# Nanobody mutations against stage V sporulation protein G

The target is stage V sporulation protein G from Bacillota, and the binder is a nanobody (VHH) of 120 residues.

Target sequence: MKQAPDPTLTSQRETLPMQVDVKIHSLHASGPVLADASVNLNGCFAIRGVKVVEGSNGPFVSMPSYKGRDGYKDICFPCTKEFHQQFHQAVLDAYQQTLAQIPQRQQEGQSQDAPPAPEMKM

Starting nanobody: EVQLVESGGGLVQPGGSLRLSCAASGFTFSDYSLSWVRQAPGKGLEWIGRIFRSGWALYNPSLKSLVTISRDNSKNTLYLQMNSLRAEDTATYYCATSGSGSGGLGLAYWGQGTTVTVSS

Structure prediction before any mutation:
Amino acid sequence: MKQAPDPTLTSQRETLPMQVDVKIHSLHASGPVLADASVNLNGCFAIRGVKVVEGSNGPFVSMPSYKGRDGYKDICFPCTKEFHQQFHQAVLDAYQQTLAQIPQRQQEGQSQDAPPAPEMKM
Amino acid sequence: EVQLVESGGGLVQPGGSLRLSCAASGFTFSDYSLSWVRQAPGKGLEWIGRIFRSGWALYNPSLKSLVTISRDNSKNTLYLQMNSLRAEDTATYYCATSGSGSGGLGLAYWGQGTTVTVSS
């Protein structure tokens, strides 16, 4: 006996949220650019040149852009409010996670860019 | 030379509050982000949060409700406010910065730490 498809499942297939995977490539200690990142959408579309930038109201996400006659224009961008929020939060969450991992990675000797964390000497 | 010196640690009762300070010298403090990190006895380093030049801070999500990081660029001083302290918050608390390098992932300069003990 076959049942009709679940309408909720059909709606989910038509409007499935995009999977946003972020990789933080580098961190910067000074200047307005805080991090360089790339984003992969649904495992099948890669965006390079995404940056985390320090603004007056905290960090924000900068999309890859080019300079036209009237200023910078994004090459690609989230074009809906919901996806803009998802995309930006995913990048900022990845940045926060990367910052959180630094002390443990240094203690374990896994960071190549800085000396080991201090020993417990007191 | 770069120096970071923590102070303000001590004994506090559970549920209490404490503010730690980190005095900085040897670099242009206002140009750098800084971090707080802690290490409980017998445990690994745990990131608390990072404050940016603008005064905006990012926190370890597990600690976000308990801590507030602030800075006073006129005094070259970083602060950590801790509230509702528990025994598991007993640790040595460090301030640290990654220095001026681009592309670096690590914290290059550390203070000596200040010890907080939360005990009845």

The target site includes two strand-and-loop segments, His25 to Leu34 and Glu54 to Pro59, a helical face from Tyr95 to Gln107, and the C-terminal tail. Numbering is sequential along each chain, with no antibody scheme applied. All mutations are in the nanobody, as is any residue not marked as the target's. The structures and binding effects are all computer predictions, not laboratory measurements.

## Mutant 1

Problem: In CDR3, Gly106 grazes the target, while Leu107 rests against target Ile102 and hydrogen-bonds through its backbone to target Gln106. What does G106H+L107R do?

Solution: The pair is expected to reduce affinity, so the starting design remains the current lead. No reliable binding arrangement emerges, though a charged arginine may be a poor partner for the target's hydrophobic isoleucine.

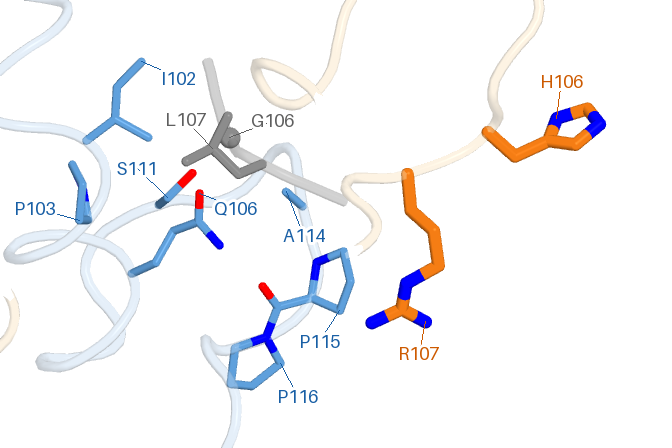
G106H+L107R overlaid on the lead's pose near target Ile102 and Gln106, with old side chains gray, new ones orange and target residues blue. Here and below, any dashes link polar atoms that lie close in one sampled model; a bond that most other predictions lack is treated as absent in the text.

## Mutant 2

Problem: Asp31 in CDR1 skims the target. In CDR2, Phe52 contacts target Leu34, Pro59 and Tyr95, and Trp56 covers target Asn57 to Pro59. How does D31S+F52Y+W56F compare?

Solution: It is predicted to bind more tightly and becomes the current lead. Tyr52 keeps the ring's contacts, reaches target Glu54 and hydrogen-bonds to target Tyr95. Phe56 covers the same stretch as tryptophan, and Ser31 stays peripheral. The tyrosine hydroxyl is a plausible cause, but its effect is not isolated.

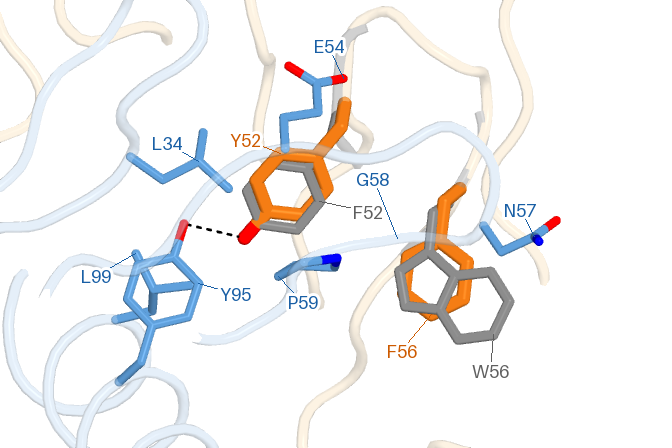
F52Y+W56F beside target Leu34, Glu54, Pro59 and Tyr95.

## Mutant 3

Problem: Ser33 in CDR1 brushes target Ala29, and Phe56 lies over target Asn57 to Pro59. What follows from S33Y+F56L?

Solution: This mutant is predicted to bind much more weakly and is dropped. Its placement is uncertain. Tyrosine may crowd the target loop, or leucine may cover less surface than the flat ring.

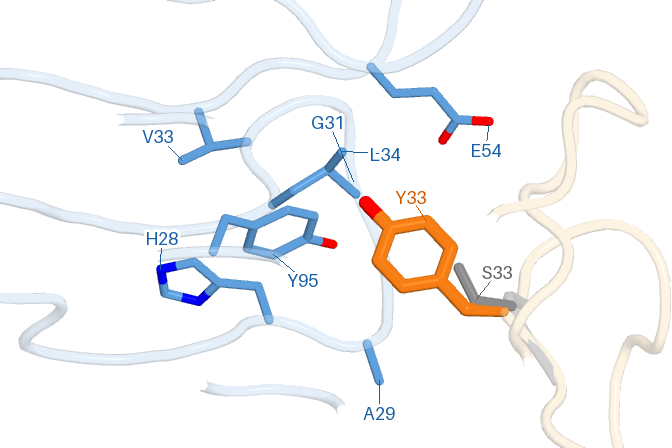
S33Y overlaid on the lead's pose near target His28, Ala29 and Leu34.

## Mutant 4

Problem: Tyr52 hydrogen-bonds to target Tyr95, while neighboring Arg53 holds target Glu54 through a salt bridge and a backbone hydrogen bond. What happens with Y52I+R53K?

Solution: The mutations are expected to reduce affinity sharply, and the lead stands. The nanobody shifts, with Ile52 losing target Pro59 and Tyr95, and Lys53 touching target Glu54 without either bond. A new backbone bond from Ser33 to target Ala29 apparently cannot compensate. Preserving only hydrophobicity and charge seems insufficient for this pair.

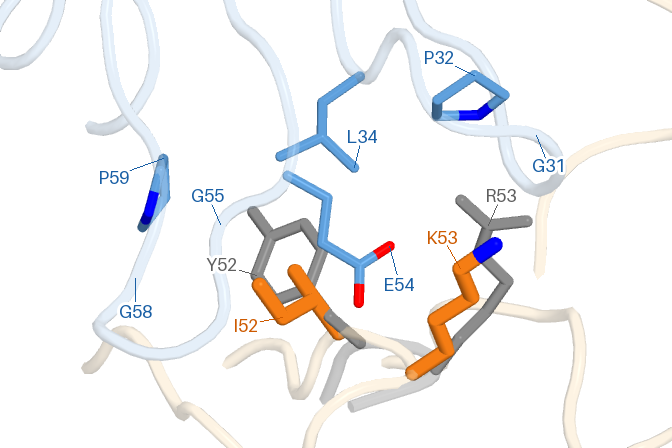
Y52I+R53K beside target Leu34, Glu54 and Pro59.

## Mutant 5

Problem: In CDR3, Ser98 contacts target Ala29 and Leu105 contacts target Leu27. How does S98G+L105I fare?

Solution: It is expected to enhance affinity and becomes the current lead. In a shifted pose, Gly98 makes little contact, while Ile105 meets target Ser26 and Ile102. Val2 and Phe27 reach target Met120, and Tyr32 meets target Ser30. Glycine's flexibility and isoleucine's different branching may let the loop settle better, though their contributions cannot be separated.

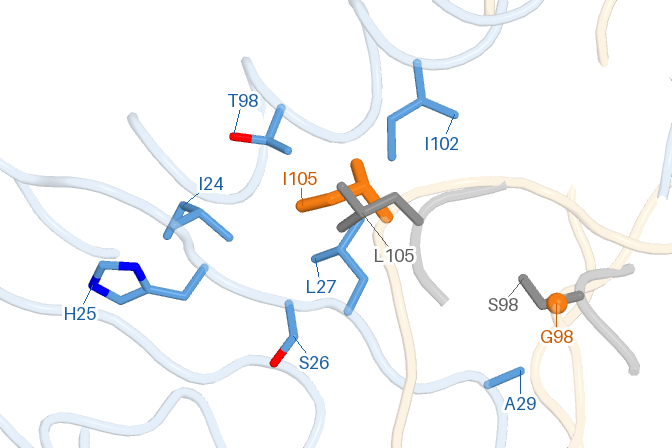
S98G+L105I with target Ser26, Leu27, Ala29 and Ile102.

## Mutant 6

Problem: Phe56 spans target Asn57 to Pro59, and Gly101 in CDR3 grazes target His28. What is the effect of F56I+G101D?

Solution: Predicted affinity is essentially unchanged, so the lead is retained. Ile56 contacts only target Gly58, Asp101 skims target Glu119, and Ser54 gains a hydrogen bond to target Glu54. Losses and gains may cancel, and a ring at position 56 appears dispensable here.

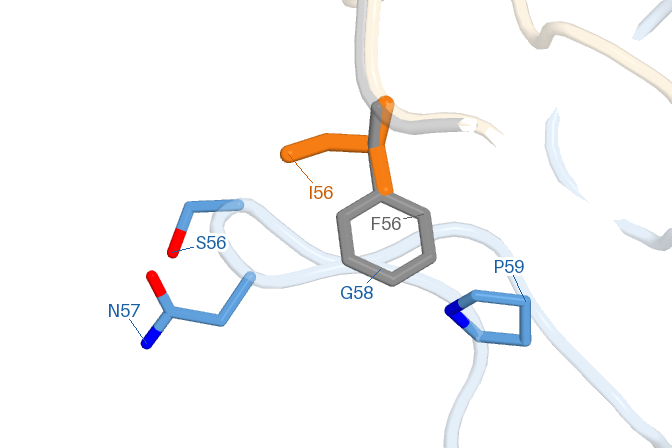
F56I beside target Ser56 to Pro59.

## Mutant 7

Problem: Arg53 pairs with target Glu54, the Leu107 backbone bonds to target Gln106, and Tyr109 in CDR3 lies against target Pro118 and Met120. What does R53Q+L107H+Y109K do?

Solution: It is predicted to bind far more weakly and is set aside. The nanobody docks differently, with Gln53 near target Asp74, Lys109 against target Asp70, and His107 lacking a consistent partner. Losing the salt bridge and tail contacts together probably undermines the original arrangement.

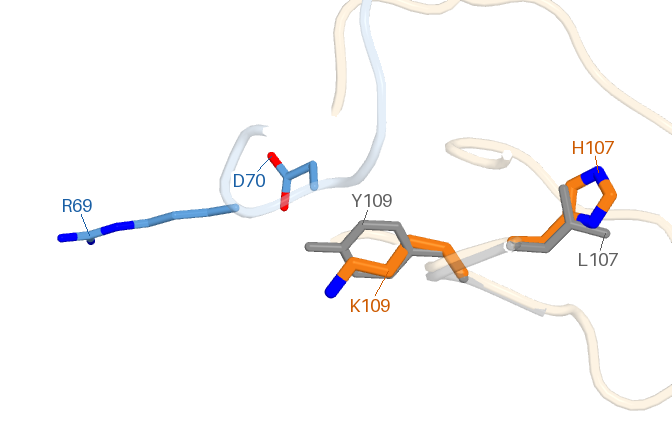
L107H+Y109K near target Arg69 and Asp70, with the lead overlaid on the mutant's pose.

## Mutant 8

Problem: Tyr32 in CDR1 contacts target Ala29, Ser30 and Met120 and hydrogen-bonds to the backbone of target Lys121. In CDR2, the Ser54 backbone bonds to target Glu54. How does Y32S+S54T compare?

Solution: Affinity is expected to fall steeply, and the lead stays. No dependable complex is modelled. Serine probably cannot span the surface that tyrosine covers, and threonine's extra methyl group could crowd CDR2.

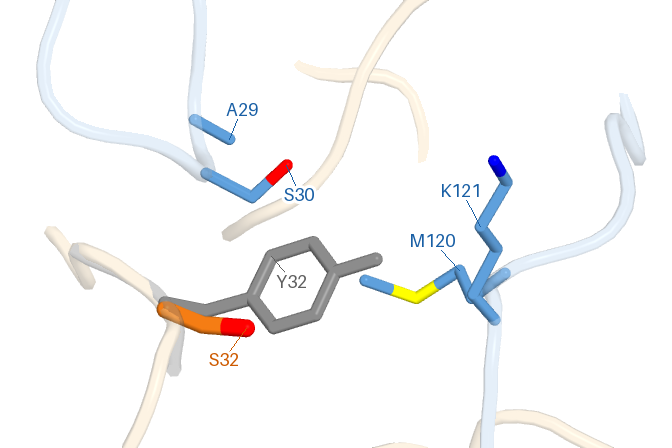
Y32S overlaid on the lead's pose near target Ala29, Ser30, Met120 and Lys121.

## Mutant 9

Problem: In the current lead, Ser33 hydrogen-bonds to the backbone of target Ala29 through both its backbone and its side chain. What does S33W do?

Solution: This mutation alone is expected to reduce affinity greatly and is not kept. Trp33 still contacts and bonds to target Ala29, but the backbone pairing disappears. Arg53 also loses target Gly31, and Ser54 loses its backbone bond to target Glu54. The large ring likely pushes the neighboring loops out of register.

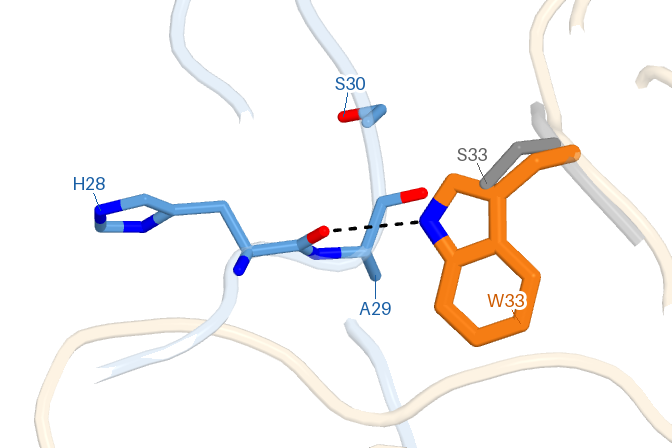
S33W beside target His28, Ala29 and Ser30.

## Mutant 10

Problem: Ser31 makes only glancing contact with target Ala29 to Gly31. What happens with S31D, which restores the starting residue?

Solution: The mutant is predicted to bind more tightly and becomes the current lead. Asp31 is just as peripheral. Elsewhere, Ser54 gains a hydrogen bond to target Glu54, while Arg53 loses packing against that glutamate but keeps its salt bridge. Position 31's own contacts do not explain the gain, which may be indirect.

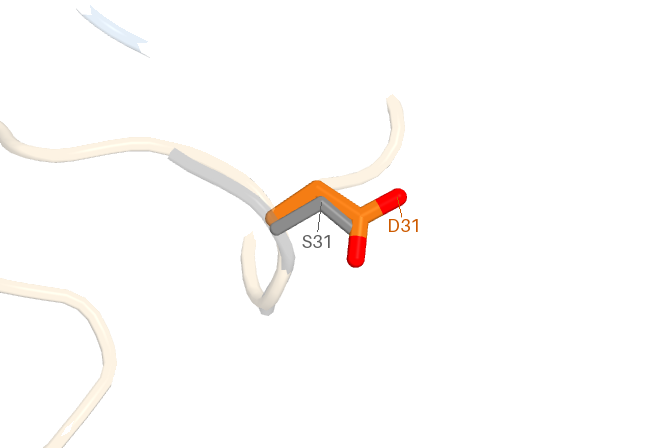
S31D, with no target residue close enough to be drawn.

## Mutant 11

Problem: Ser33 bonds to target Ala29, which Thr97 in CDR3 only brushes. The backbone of Tyr59 in CDR2 bonds to target Gln96. How does S33I+Y59Q+T97L fare?

Solution: It is predicted to bind much more weakly and is discarded. No trustworthy pose is available. Isoleucine adds bulk and removes the hydroxyl at position 33, an explanation consistent with S33W, although the other mutations may contribute.

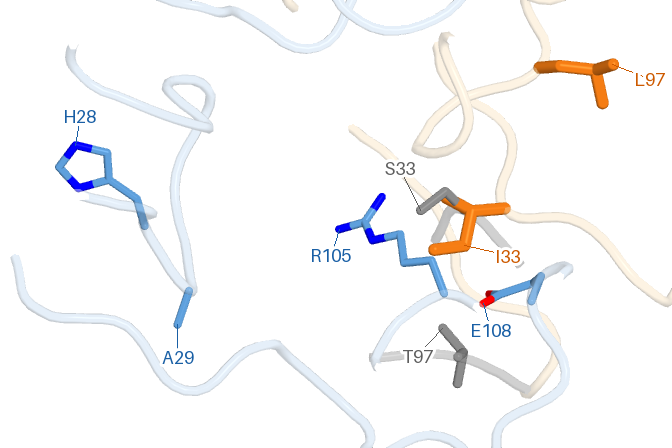
S33I+T97L with target His28, Ala29, Arg105 and Glu108.

## Mutant 12

Problem: Arg53 contacts target Gly31 and pairs with target Glu54. Phe27 in CDR1 grazes target Lys121, and Gly99 in CDR3 skims target Ala29 and Ala117. What follows from F27K+R53Q+G99L?

Solution: The combination is expected to reduce affinity severely, leaving the lead in place. The nanobody takes a different pose, with Gln53 near target Asp74, Leu99 near target Gly71 and Tyr72, and Lys27 without lasting contact. Mutant 7 shares R53Q and also relocates, suggesting that the salt bridge helps set the orientation.

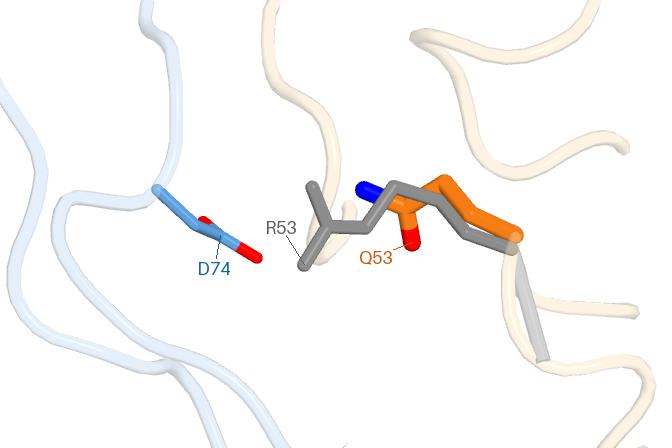
R53Q near target Asp74, with the lead overlaid on the mutant's pose.

## Mutant 13

Problem: Arg53 engages target Gly31 and Glu54, Gly99 lightly touches target Ala29, and Gly101 brushes target Leu27 and His28. What does R53Y+G99A+G101Q do?

Solution: Far weaker binding is predicted, so the lead holds. The complex cannot be placed reliably. Tyrosine cannot supply arginine's salt bridge, and replacing both glycines may also restrict CDR3.

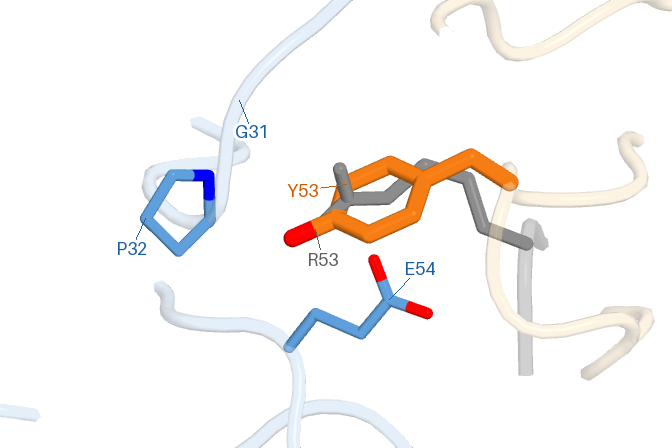
R53Y beside target Gly31, Pro32 and Glu54.

## Mutant 14

Problem: Gly104 in CDR3 just reaches target Leu27. What is the effect of G104M?

Solution: Expected affinity is about the same, and the lead keeps glycine. Met104 forms a backbone-to-backbone hydrogen bond with target Leu27, and Arg53 regains packing against target Glu54. The added contacts bring no clear benefit, perhaps because ordering the loop has a cost.

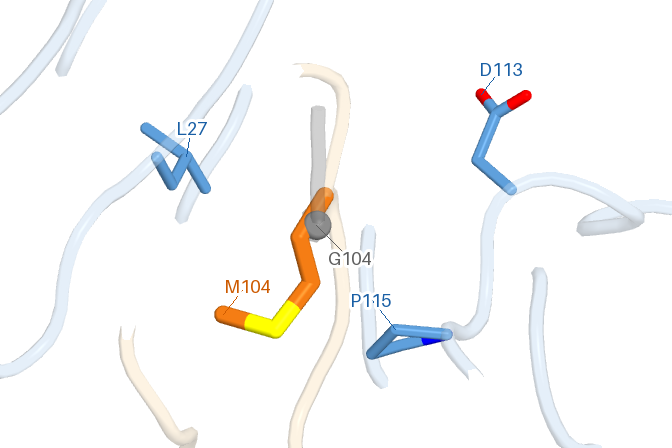
G104M with target Leu27, Asp113 and Pro115.

## Mutant 15

Problem: Leu58 in CDR2 rests against Tyr95 and Gln96 of the target helix. How does L58P compare?

Solution: It is expected to reduce affinity drastically and is not adopted. No convincing pose results. Proline lacks both leucine's reach and a backbone amide hydrogen, so it probably gives up helix contact and distorts the nanobody's strand.

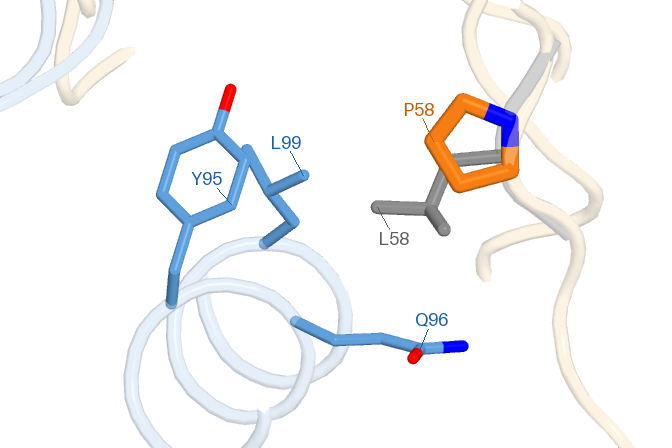
L58P overlaid on the lead's pose near target Tyr95, Gln96 and Leu99.

## What the predictions favor

The best design overall is mutant 10, which differs from the start by F52Y+W56F+S98G+L105I. It is predicted to bind far more tightly than the start, with a confidently modelled interface.

Final nanobody: EVQLVESGGGLVQPGGSLRLSCAASGFTFSDYSLSWVRQAPGKGLEWIGRIYRSGFALYNPSLKSLVTISRDNSKNTLYLQMNSLRAEDTATYYCATGGSGSGGIGLAYWGQGTTVTVSS

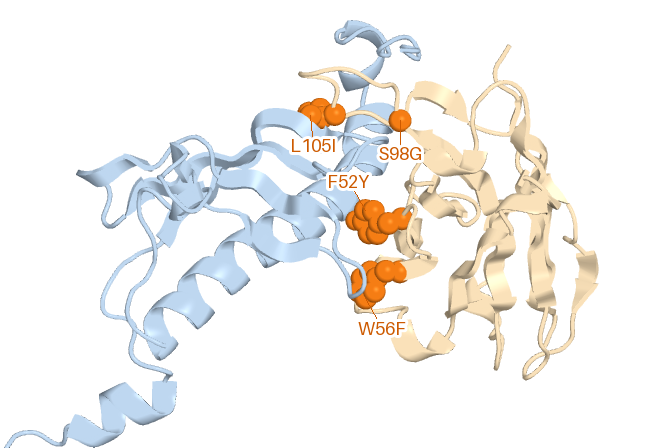
The final complex, with the target pale blue, the nanobody pale orange and side chains that differ from the start as orange spheres.

Around target Ala29, the predictions favor a small serine at position 33, supported by aromatic Tyr32, with aspartate preferred to serine at 31. Around target Glu54, they favor the salt bridge of Arg53, the hydrogen bonds of Ser54, and a tyrosine at 52 that also bonds to target Tyr95.

The target helix is met by hydrophobic Leu58 and by framework Val37, Leu45 and Trp47, although these framework positions are never varied. In CDR3, the favored combination is flexible Gly98 with branched Ile105, while Leu107 keeps its backbone bond to target Gln106. Positions 56, 101 and 104 show some tolerance.

The clearest things to avoid are bulk at position 33 and proline at 58, each shown by a single mutation. Every mutant that replaces Arg53, Tyr32 or Leu107 is also predicted to bind more weakly, though each carries other mutations as well.